The target is a sigma-54 modulation protein from Alphaproteobacteria, possibly a single domain of it, and the binder is an antibody Fv. No binding was measured: every structure and outcome described here is computed.

Target sequence: MKMTDLRVRVTGRNLDVGETMRTKITEDLNRGIARYSSSRDGDAVVTLSKERHLYIVEILLHLDSKVSLEVKADAAEPHAAFAQALEKIEKRVRRTKRKLTDHHNSEKEKGLAAD

Starting design: VH: QVQLPESGPRLVKPSETLSLTCSVSGESITSSKNGWTWIRQHPGKGLEWIGNIRNGEFIYYSPSLKTRLTISIDTSKNQFYLRLNSATAADTAVYYCARESVVDDDGDRSYYAMDVWGQGTTVTVSS VL: DIVMTQSPLSLPVTPGEPASISCRSSQSLLSDDGDTYLDWYLQKPGQSPQLLIYLVSNRASGVPDRFSGSGSGTYFTLKISRVEAEDVGVYYCMQRLNFPETFGQGTKVEIK

This is the structural model for those sequences.
């Protein structure tokens, strides 16, 4: 099945993000999400910032334009921060059966919590 | 509280460009989470999705209109726009703008829907 | 494009009685994320559409509990348990799974 390209905006919060880094982030995110998403249109905003010695990467992902997921990660180097954020968002995309599984479990948990 | 009045010429001649403005009040259009949508309603018929812009950048067009259609945003004026080139009688409709914002959030994901609509503006394409 | 087909197109109702509107899609609206991408809108006379139900069965904020949605796959139903005069208008189902997002042709609900 051919995956739809994920449209990505990379932005720096008081930080210049070079074109090589923008391209790498865009390619890695597209490749990573395509593994776990069937044939959906989508968009993502990747925000890079720096606080003290740590780079912070936030990813806001819209799948099918109407559902969003958000993750945040940090590391001493920007590529490492992004790699961690990418792993987190991929994990969330993989576990997207929220209503079928969570509804069933939530009803049981409500009953147990009443004890 | 949030309002989305549409404005633009009510009469457009065939082959000319249909141009509409949605003015957003009560909220900043620069929210990275909201989408801003154009919908039209043909006389005596149902609703048709035209296109959407999200994060001030990501534009989604109806494939049937894509070759004639431009959606854009002006964050300084808090407005977004519809331009439809080469208008024909088939473009006669009531045009709505709408906000797509979060209507459900379960902690893992947020779901967006059109929760605020403009009042609509009628555009007639005729000689 | 996903074609959405509503039935009936016109539904005369008596206040106090139940009403039911069906909606069929040309393909399944179930996503691999486990959600089914079907919303309902109501357009009252002279007004803009308003969100009524999202993701098949969830009532939007402020929507009375006499409205309920159900269905799966390609077949969906909106029910009004006891119709009130303020419920008149045109009801649209809308698929949100694929672009272009598409609407059914509408069901006009009016008082007999």
């Amino acid at each position: 099945m051919k995956m739809t390209d994920l449209r990505v905006r990379v932005t720096g919060r008081n930080l210049d993000v070079g074109e090589t880094m923008r391209t790498k982030i865009t390619e890695d995110l597209n490749r990573g999400i395509a593994r776990y998403s069937s044939s959906r249109d989508g968009d993502a905003v990747v925000t890079l910032s720096k606080e003290r010695h740590l780079y912070i990467v936030e990813i806001l992902l819209h799948l099918d334009s109407k559902v969003s997921l958000e993750v945040k990660a940090d590391a001493a180097e920007p590529h490492a921060a992004f790699a961690q954020a990418l792993e987190k968002i991929e994990k969330r995309v993989r576990r997207t059966k929220r209503k079928l599984t969570d509804h069933h479990n939530s009803e049981k948990e409500k009953g147990l919590a009443a004890d | 509280q949030v309002q989305l009045p549409e404005s633009g010429p009510r009469l457009v001649k065939p082959s000319e460009t249909l141009s509409l403005t949605c003015s957003v009040s009560g909220e900043s259009i620069t929210s990275s989470k909201n989408g801003w949508t154009w919908i039209r309603q043909h006389p005596g018929k149902g609703l048709e999705w035209i296109g959407n812009i999200r994060n001030g950048e990501f534009i989604y067009y109806s494939p049937s209109l894509k070759t004639r259609l431009t959606i854009s945003i002006d964050t300084s004026k808090n407005q977004f726009y519809l331009r439809l080139n080469s208008a024909t009688a088939a473009d006669t409709a009531v045009y709505y703008c709408a906000r797509e914002s979060v209507v459900d959030d379960d902690g893992d994901r947020s779901y967006y829907a059109m929760d605020v609509w403009g009042q609509g503006t009628t555009v007639t394409v005729s000689s | 494009d996903i074609v959405m087909t509503q039935s009936p197109l016109s539904l005369p109702v008596t206040p106090g009685e139940p009403a039911s509107i069906s909606c069929r899609s040309s393909q399944s609206l179930l996503s691999d994320d486990g959600d089914t991408y079907l919303d309902w809108y109501l357009q009252k006379p002279g007004q803009s559409p308003q969100l009524l139900i999202y993701l098949v069965s969830n009532r939007a904020s402020g929507v009375p509990d006499r409205f309920s949605g159900s269905g799966s796959g390609t077949y969906f139903t909106l029910k009004i348990s006891r119709v009130e005069a303020e419920d008149v208008g045109v009801y649209y189902c809308m698929q949100r799974l694929n672009f272009p997002e598409t609407f059914g042709q509408g069901t006009k609900v009016e008082i007999k």

Residues are numbered sequentially along each chain. The site spans several strands of the target, their connecting loops and a basic helix. In the starting model, heavy-chain CDR-H2 lies against target Arg7 to Arg9 and Asp41 to Val45. CDR-H3 runs along target Lys66 to Ser68 and reaches Arg95 and Thr96 on the helix, while CDR-H1 pairs with target Glu70. The light chain mainly meets the target's loops.

## Round 1

The first edit is heavy-chain Tyr111Asp, replacing a CDR-H3 ring that rests against target Lys66 and Val67. It is predicted to be strongly damaging, and the variant cannot be placed on the target with confidence. A negative charge might seem to suit a nearby lysine, but aspartate probably cannot replace the ring's broad contact with valine and the lysine's hydrocarbon stem.

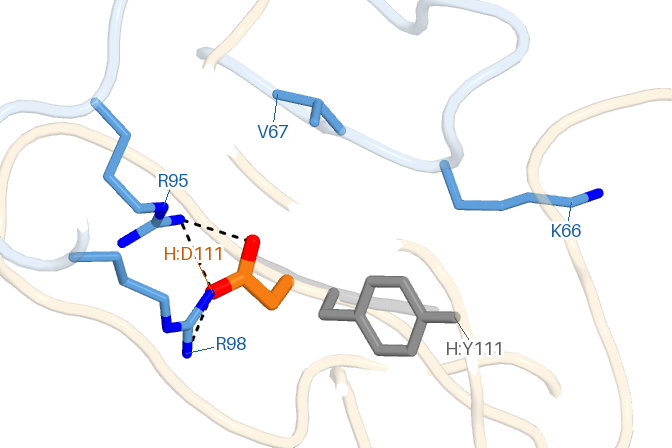
Heavy-chain Tyr111Asp is shown with the old side chain in gray, the new one in orange, and target Lys66, Val67, Arg95 and Arg98 in blue. These views use one predicted model apiece and draw its polar contacts as dashes; the description keeps to bonds found in a majority of the models.

## Round 2

This round combines heavy-chain Lys33Arg with light-chain Phe99Tyr. The lysine forms a salt bridge with target Glu70, and the phenylalanine lies against target Asp41 and Ser65. The pair is predicted to be tolerated, with no gain, so the starting design remains the running best.

Arginine keeps the salt bridge, as expected when charge is conserved, while the tyrosine only grazes target Asp64 and Lys66. Heavy-chain Asn55 loses its backbone hydrogen bond to target Arg9, and heavy-chain Arg109 leaves target Thr96, apparently at little net cost.

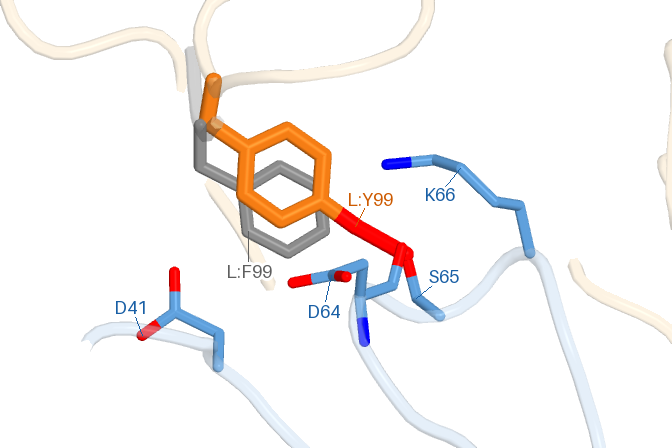
Light-chain Phe99Tyr is shown with target Asp41, Asp64, Ser65 and Lys66.

## Round 3

Heavy-chain Arg109Ile is paired with light-chain Ser31Tyr. The arginine lies across target Val67 and Thr96, whereas the serine makes no lasting contact. Together the edits are predicted to be damaging, and no reliable binding arrangement emerges. Isoleucine may be too short to span strand and helix, or the new tyrosine may crowd its loop; this variant cannot separate the two.

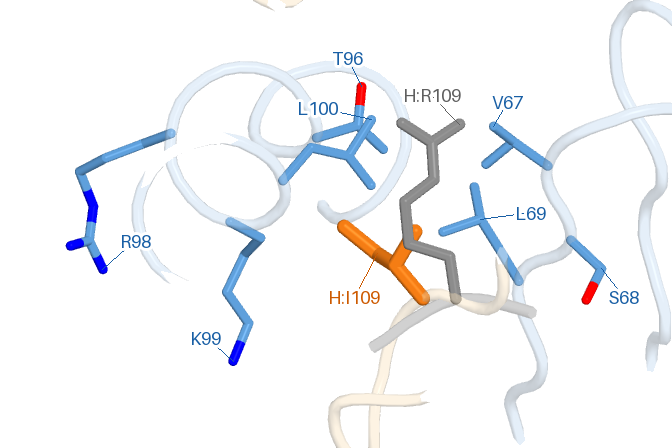
Heavy-chain Arg109Ile is shown near target Val67, Leu69, Thr96 and Lys99.

## Round 4

Light-chain Phe99Tyr is now tested alone, adding a hydroxyl to the ring beside target Asp41 and Ser65. The predicted effect is neutral, and the edit is not kept. Tyrosine retains both contacts and adds a hydrogen bond to target Ser65. A bond at a polar loop may do little more than replace one to water.

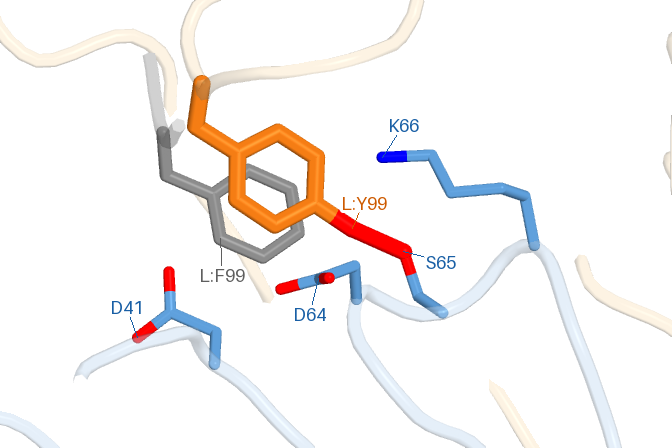
Light-chain Phe99Tyr is shown beside target Asp41 and the Asp64 to Lys66 loop.

## Round 5

Heavy-chain Asn55Pro alters a CDR-H2 residue that touches target Val45 and hydrogen-bonds through its backbone to target Arg9. Proline is predicted to be tolerated but brings no benefit, leaving the running best unchanged.

It only brushes target Val45, and neighboring heavy-chain Gly56 takes over the bond to Arg9, which may explain the tolerance. Light-chain Asp32 also exchanges a hydrogen bond to target Ser38 for a salt bridge with target Lys97.

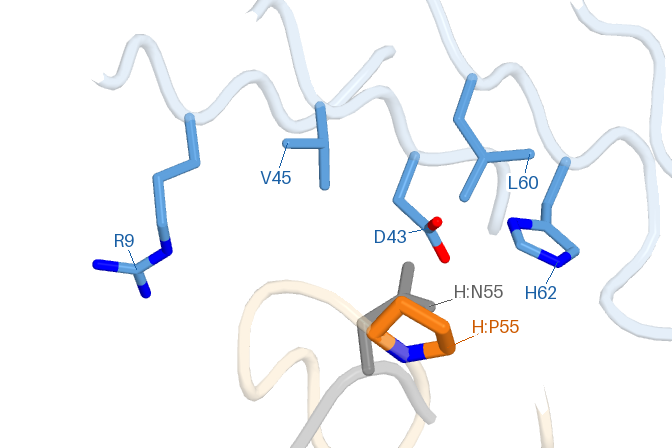
Heavy-chain Asn55Pro is shown with target Arg9, Asp43, Val45, Leu60 and His62.

## Round 6

Heavy-chain Arg109Ser shortens the side chain that covers target Val67 and Thr96. This single edit is predicted to be severely damaging, and the modelled placement becomes uncertain. Arginine therefore matters even beside a basic helix. Its long stem may supply the packing, although its charged tip could also help to shape CDR-H3.

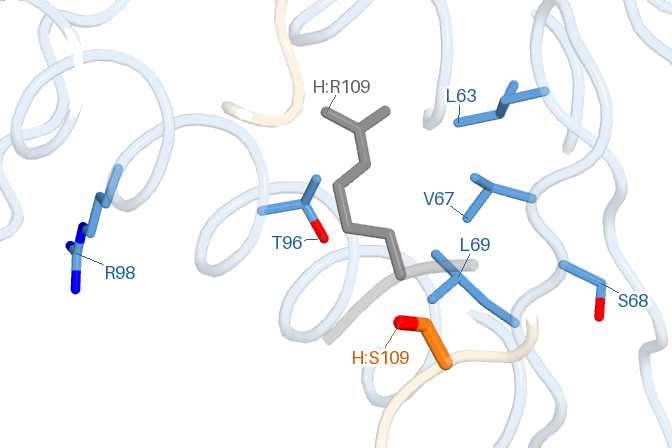
Heavy-chain Arg109Ser is shown near target Leu63, Val67, Leu69 and Thr96.

## Round 7

The heavy-chain edits Phe58Leu/Tyr111Thr replace two rings. Phe58 covers target Arg7, Val8, Arg9, Asp43 and Ala44, and Tyr111 contacts target Lys66 and Val67. The combination is predicted to be strongly damaging, with no dependable model of the complex. Smaller side chains probably cover these surfaces less well. Since round 1 shows that position 111 is sensitive by itself, the cost of Phe58Leu remains unknown.

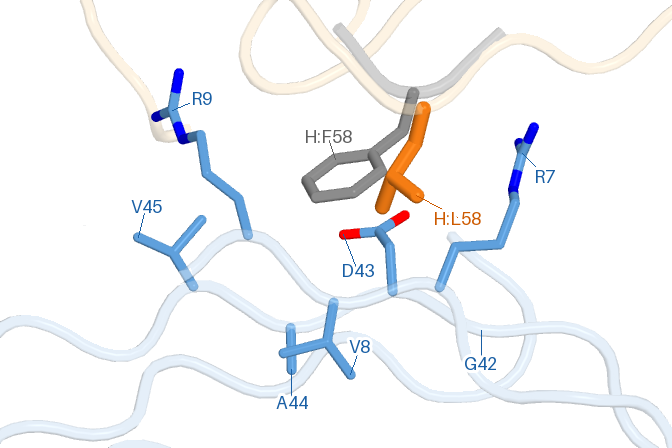
Heavy-chain Phe58Leu, laid onto the earlier design's pose, is shown with target Arg7 to Arg9 and Gly42 to Val45.

## Round 8

Next comes heavy-chain Ser32Gln/Ser110Asp. Ser32 lies just within reach of target Leu60 and His62, and Ser110 shares a backbone hydrogen bond with target Ser68. These edits are predicted to be damaging, and the variant's position on the target is unresolved. Aspartate could disturb the backbone pairing, or polar glutamine could sit poorly against leucine, but neither is tested alone.

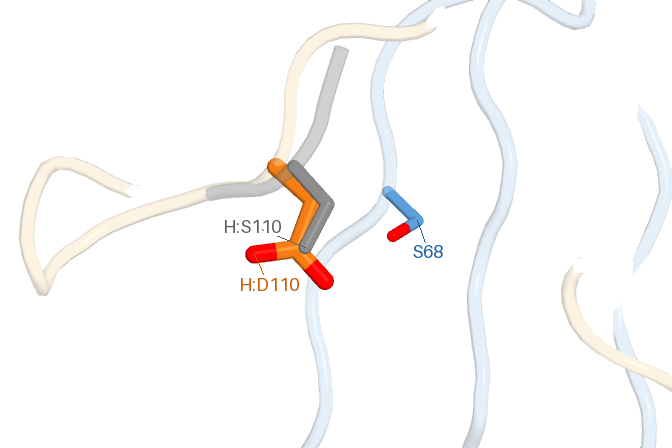
Heavy-chain Ser110Asp is shown with target Ser68.

## Round 9

Heavy-chain Asp108Glu/Ser110Thr changes the residue that forms a salt bridge with target Arg95 and the one that pairs with the backbone of target Ser68. The outcome is predicted to be neutral, so the starting design stays in place.

Both interactions survive, probably because glutamate preserves the charge and threonine stays small and uncharged. Elsewhere, heavy-chain Asn55 loses its bond to target Arg9, and light-chain Phe99 leaves target Asp41.

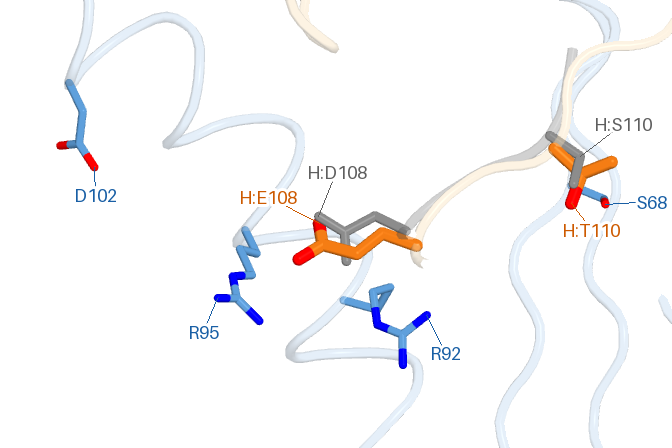
Heavy-chain Asp108Glu/Ser110Thr is shown with target Ser68, Arg92, Arg95 and Asp102.

## Round 10

Heavy-chain Tyr111Phe removes the hydroxyl from the ring beside target Lys66 and Val67, while light-chain Phe99Met replaces the ring beside target Asp41 and Ser65. Both together are predicted to be tolerated, without improvement, and neither is carried forward.

The new phenylalanine still contacts target Val67, whereas methionine finds no steady partner. Light-chain Tyr37 gains contact with target Ser65 as heavy-chain Arg54 loses it. Together with rounds 1 and 7, this suggests that heavy-chain position 111 needs its ring more than its hydroxyl, and that light-chain position 99 contributes little.

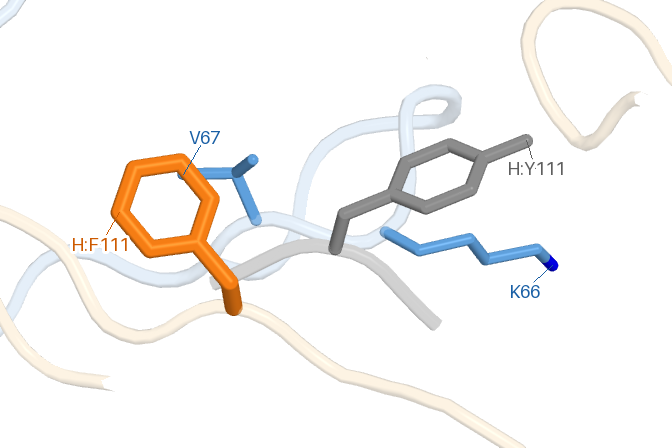
Heavy-chain Tyr111Phe is shown with target Lys66 and Val67.

## Round 11

Heavy-chain Ser32Leu/Lys33Arg changes adjacent CDR-H1 residues. The serine scarcely reaches target Leu60 and His62, and the lysine pairs with target Glu70. This combination is predicted to be advantageous and becomes the running best.

Leucine settles against target Val45 and Leu60, and arginine retains the salt bridge. The binder also shifts. Light-chain Asp32 moves from target Ser38 to a salt bridge with Lys97, and light-chain Glu101 gains a hydrogen bond to target Ser65, while contacts with target Thr96 and Asp41 are lost by heavy-chain Arg109 and light-chain Phe99, respectively. Covering a hydrophobic patch is a plausible source of the gain, particularly as Lys33Arg brought none in round 2, but Ser32Leu is never isolated.

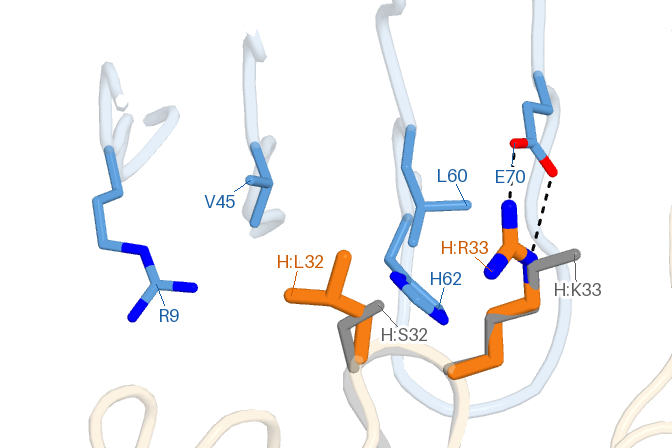
Heavy-chain Ser32Leu/Lys33Arg is shown with target Arg9, Val45, Leu60, His62 and Glu70.

## Round 12

Heavy-chain Asn34Val is added to the running best, at a CDR-H1 position with no consistent target contact. The edit is predicted to be advantageous and is carried forward with the previous two.

Valine makes no steady contact either, so direct interactions do not explain the result. Heavy-chain Arg33 now rests on target Leu60, and heavy-chain Arg54 on target Asp43, suggesting that valine helps indirectly by adjusting the loops.

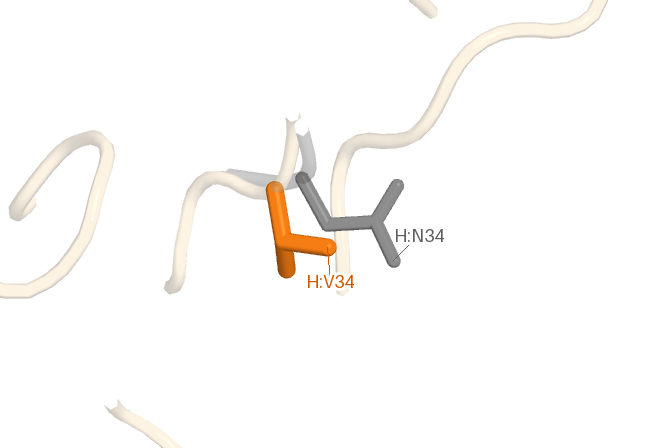
Heavy-chain Asn34Val is shown, with no target residue close enough to be drawn.

## Round 13

Heavy-chain Asp108Glu is combined with light-chain Leu30Ser. In the running best, the aspartate forms a salt bridge with target Arg95 and a backbone hydrogen bond to target Arg92; the leucine has no stable target contact. The changes are predicted to be tolerated, with no net advantage, and are set aside.

Glutamate keeps both interactions and adds packing and a salt bridge with target Arg92. The serine stays clear of the target, and heavy-chain Arg54 loses its packing on target Asp43. As in round 9, either acidic residue appears to suit this stretch of helix.

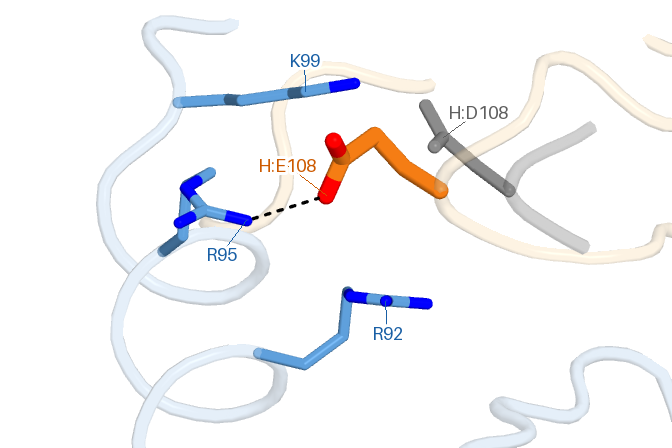
Heavy-chain Asp108Glu is shown with target Arg92, Arg95 and Lys99.

## Round 14

Heavy-chain Tyr112Leu replaces a ring that contacts target His62, Lys66, Val67 and Ser68. The tyrosine also hydrogen-bonds to Ser68 and pairs with the backbone of Lys66. Leucine here is predicted to be highly damaging.

It retains the backbone bond and the packing on target His62 and Lys66, but loses Val67 and Ser68. Among smaller rearrangements, heavy-chain Leu32 moves from target Val45 to Leu60. Hydrophobicity alone seems insufficient at position 112, which probably needs tyrosine's flat ring, its hydroxyl or both.

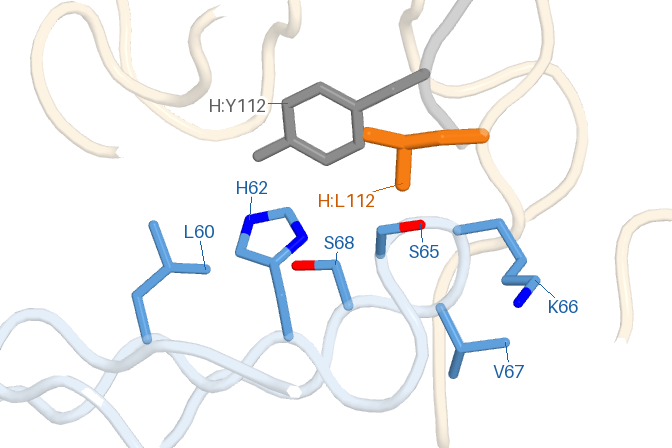
Heavy-chain Tyr112Leu is shown with target Leu60, His62 and Ser65 to Ser68.

## Round 15

Heavy-chain Arg109Leu is paired with light-chain Glu101Ser. The arginine now lies on target Val67 and Leu69, close to the like charge of target Lys99, and the glutamate hydrogen-bonds to target Ser65. The pair is predicted to be severely damaging, and no trustworthy placement is found. Any relief of charge repulsion appears to be outweighed. The result fits the need for arginine suggested by rounds 3 and 6, although losing the glutamate may contribute.

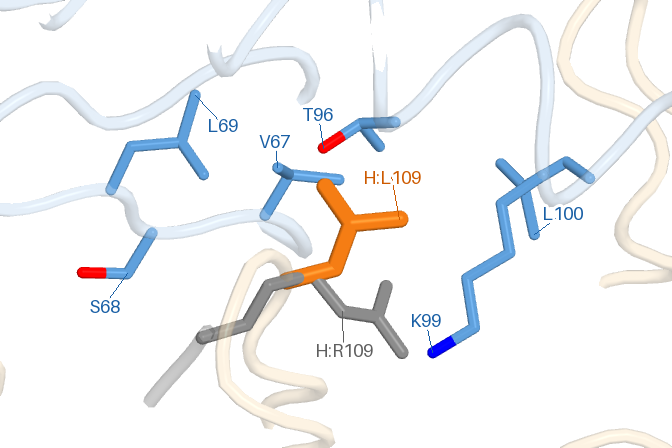
Heavy-chain Arg109Leu is shown near target Val67, Leu69, Thr96 and Lys99.

## Round 16

Light-chain Asp33Thr alters a CDR-L1 residue that only skims target Thr96, Lys99 and Leu100. Its predicted effect is neutral, and the running best stands.

Threonine nestles against target Val67 and Thr96, and light-chain Tyr37 gains a hydrogen bond to target Asp64. Meanwhile, heavy-chain Arg109 withdraws from target Leu69 and Lys99, and heavy-chain Arg54 loses its packing on target Asp43. The gains and losses may cancel.

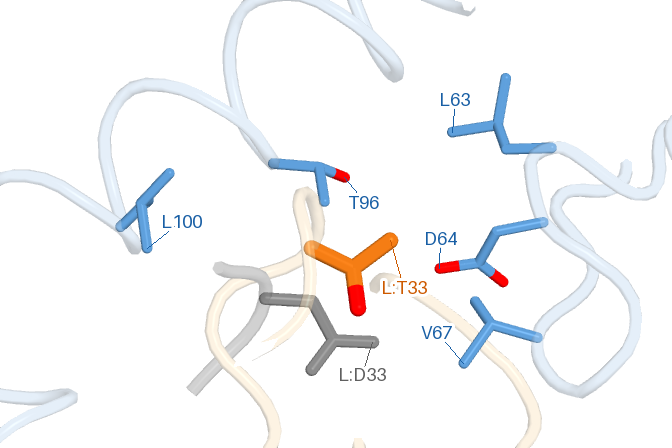
Light-chain Asp33Thr is shown with target Leu63, Asp64, Val67, Thr96 and Leu100.

## The final design and what the target favors

The best design overall comes from round 12 and carries heavy-chain Ser32Leu/Lys33Arg/Asn34Val. It is predicted to be a large improvement on the start, with moderate confidence in the modelled interface.

Final design: VH: QVQLPESGPRLVKPSETLSLTCSVSGESITSLRVGWTWIRQHPGKGLEWIGNIRNGEFIYYSPSLKTRLTISIDTSKNQFYLRLNSATAADTAVYYCARESVVDDDGDRSYYAMDVWGQGTTVTVSS VL: DIVMTQSPLSLPVTPGEPASISCRSSQSLLSDDGDTYLDWYLQKPGQSPQLLIYLVSNRASGVPDRFSGSGSGTYFTLKISRVEAEDVGVYYCMQRLNFPETFGQGTKVEIK

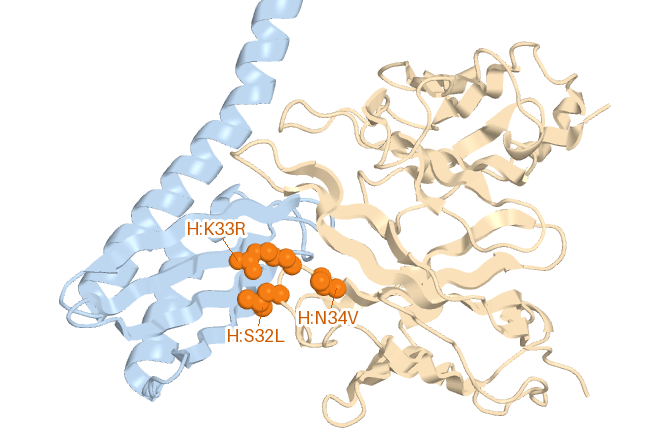
The final complex is shown with the target in pale blue, the binder in pale orange and the side chains that differ from the start as orange spheres.

The predictions favor a CDR-H3 that pairs with the backbone of target Lys66 and Ser68 and covers that region with large side chains. On the heavy chain, this means arginine at 109, an aromatic ring at 111 and tyrosine at 112. Serine or threonine suits position 110, and either acidic residue at 108 complements target Arg95.

In CDR-H1, the favored combination is leucine at 32 against the hydrophobic patch around target Val45, arginine at 33 opposite target Glu70, and valine at 34 in an apparently supporting role. CDR-H2 completes the modelled interface, with Arg54 pairing with target Asp43, Glu57 with target Arg9, and Phe58 and Tyr60 lying on the surface around target Arg7, though none of these is tested alone.

Heavy-chain position 55 and light-chain positions 33 and 99 accept the substitutions tried, and extra polar contacts do not by themselves ensure a predicted gain. The predictions argue most strongly against shortening heavy-chain Arg109 or removing the rings at 111 and 112, even when the replacement seems a better match in charge or hydrophobicity.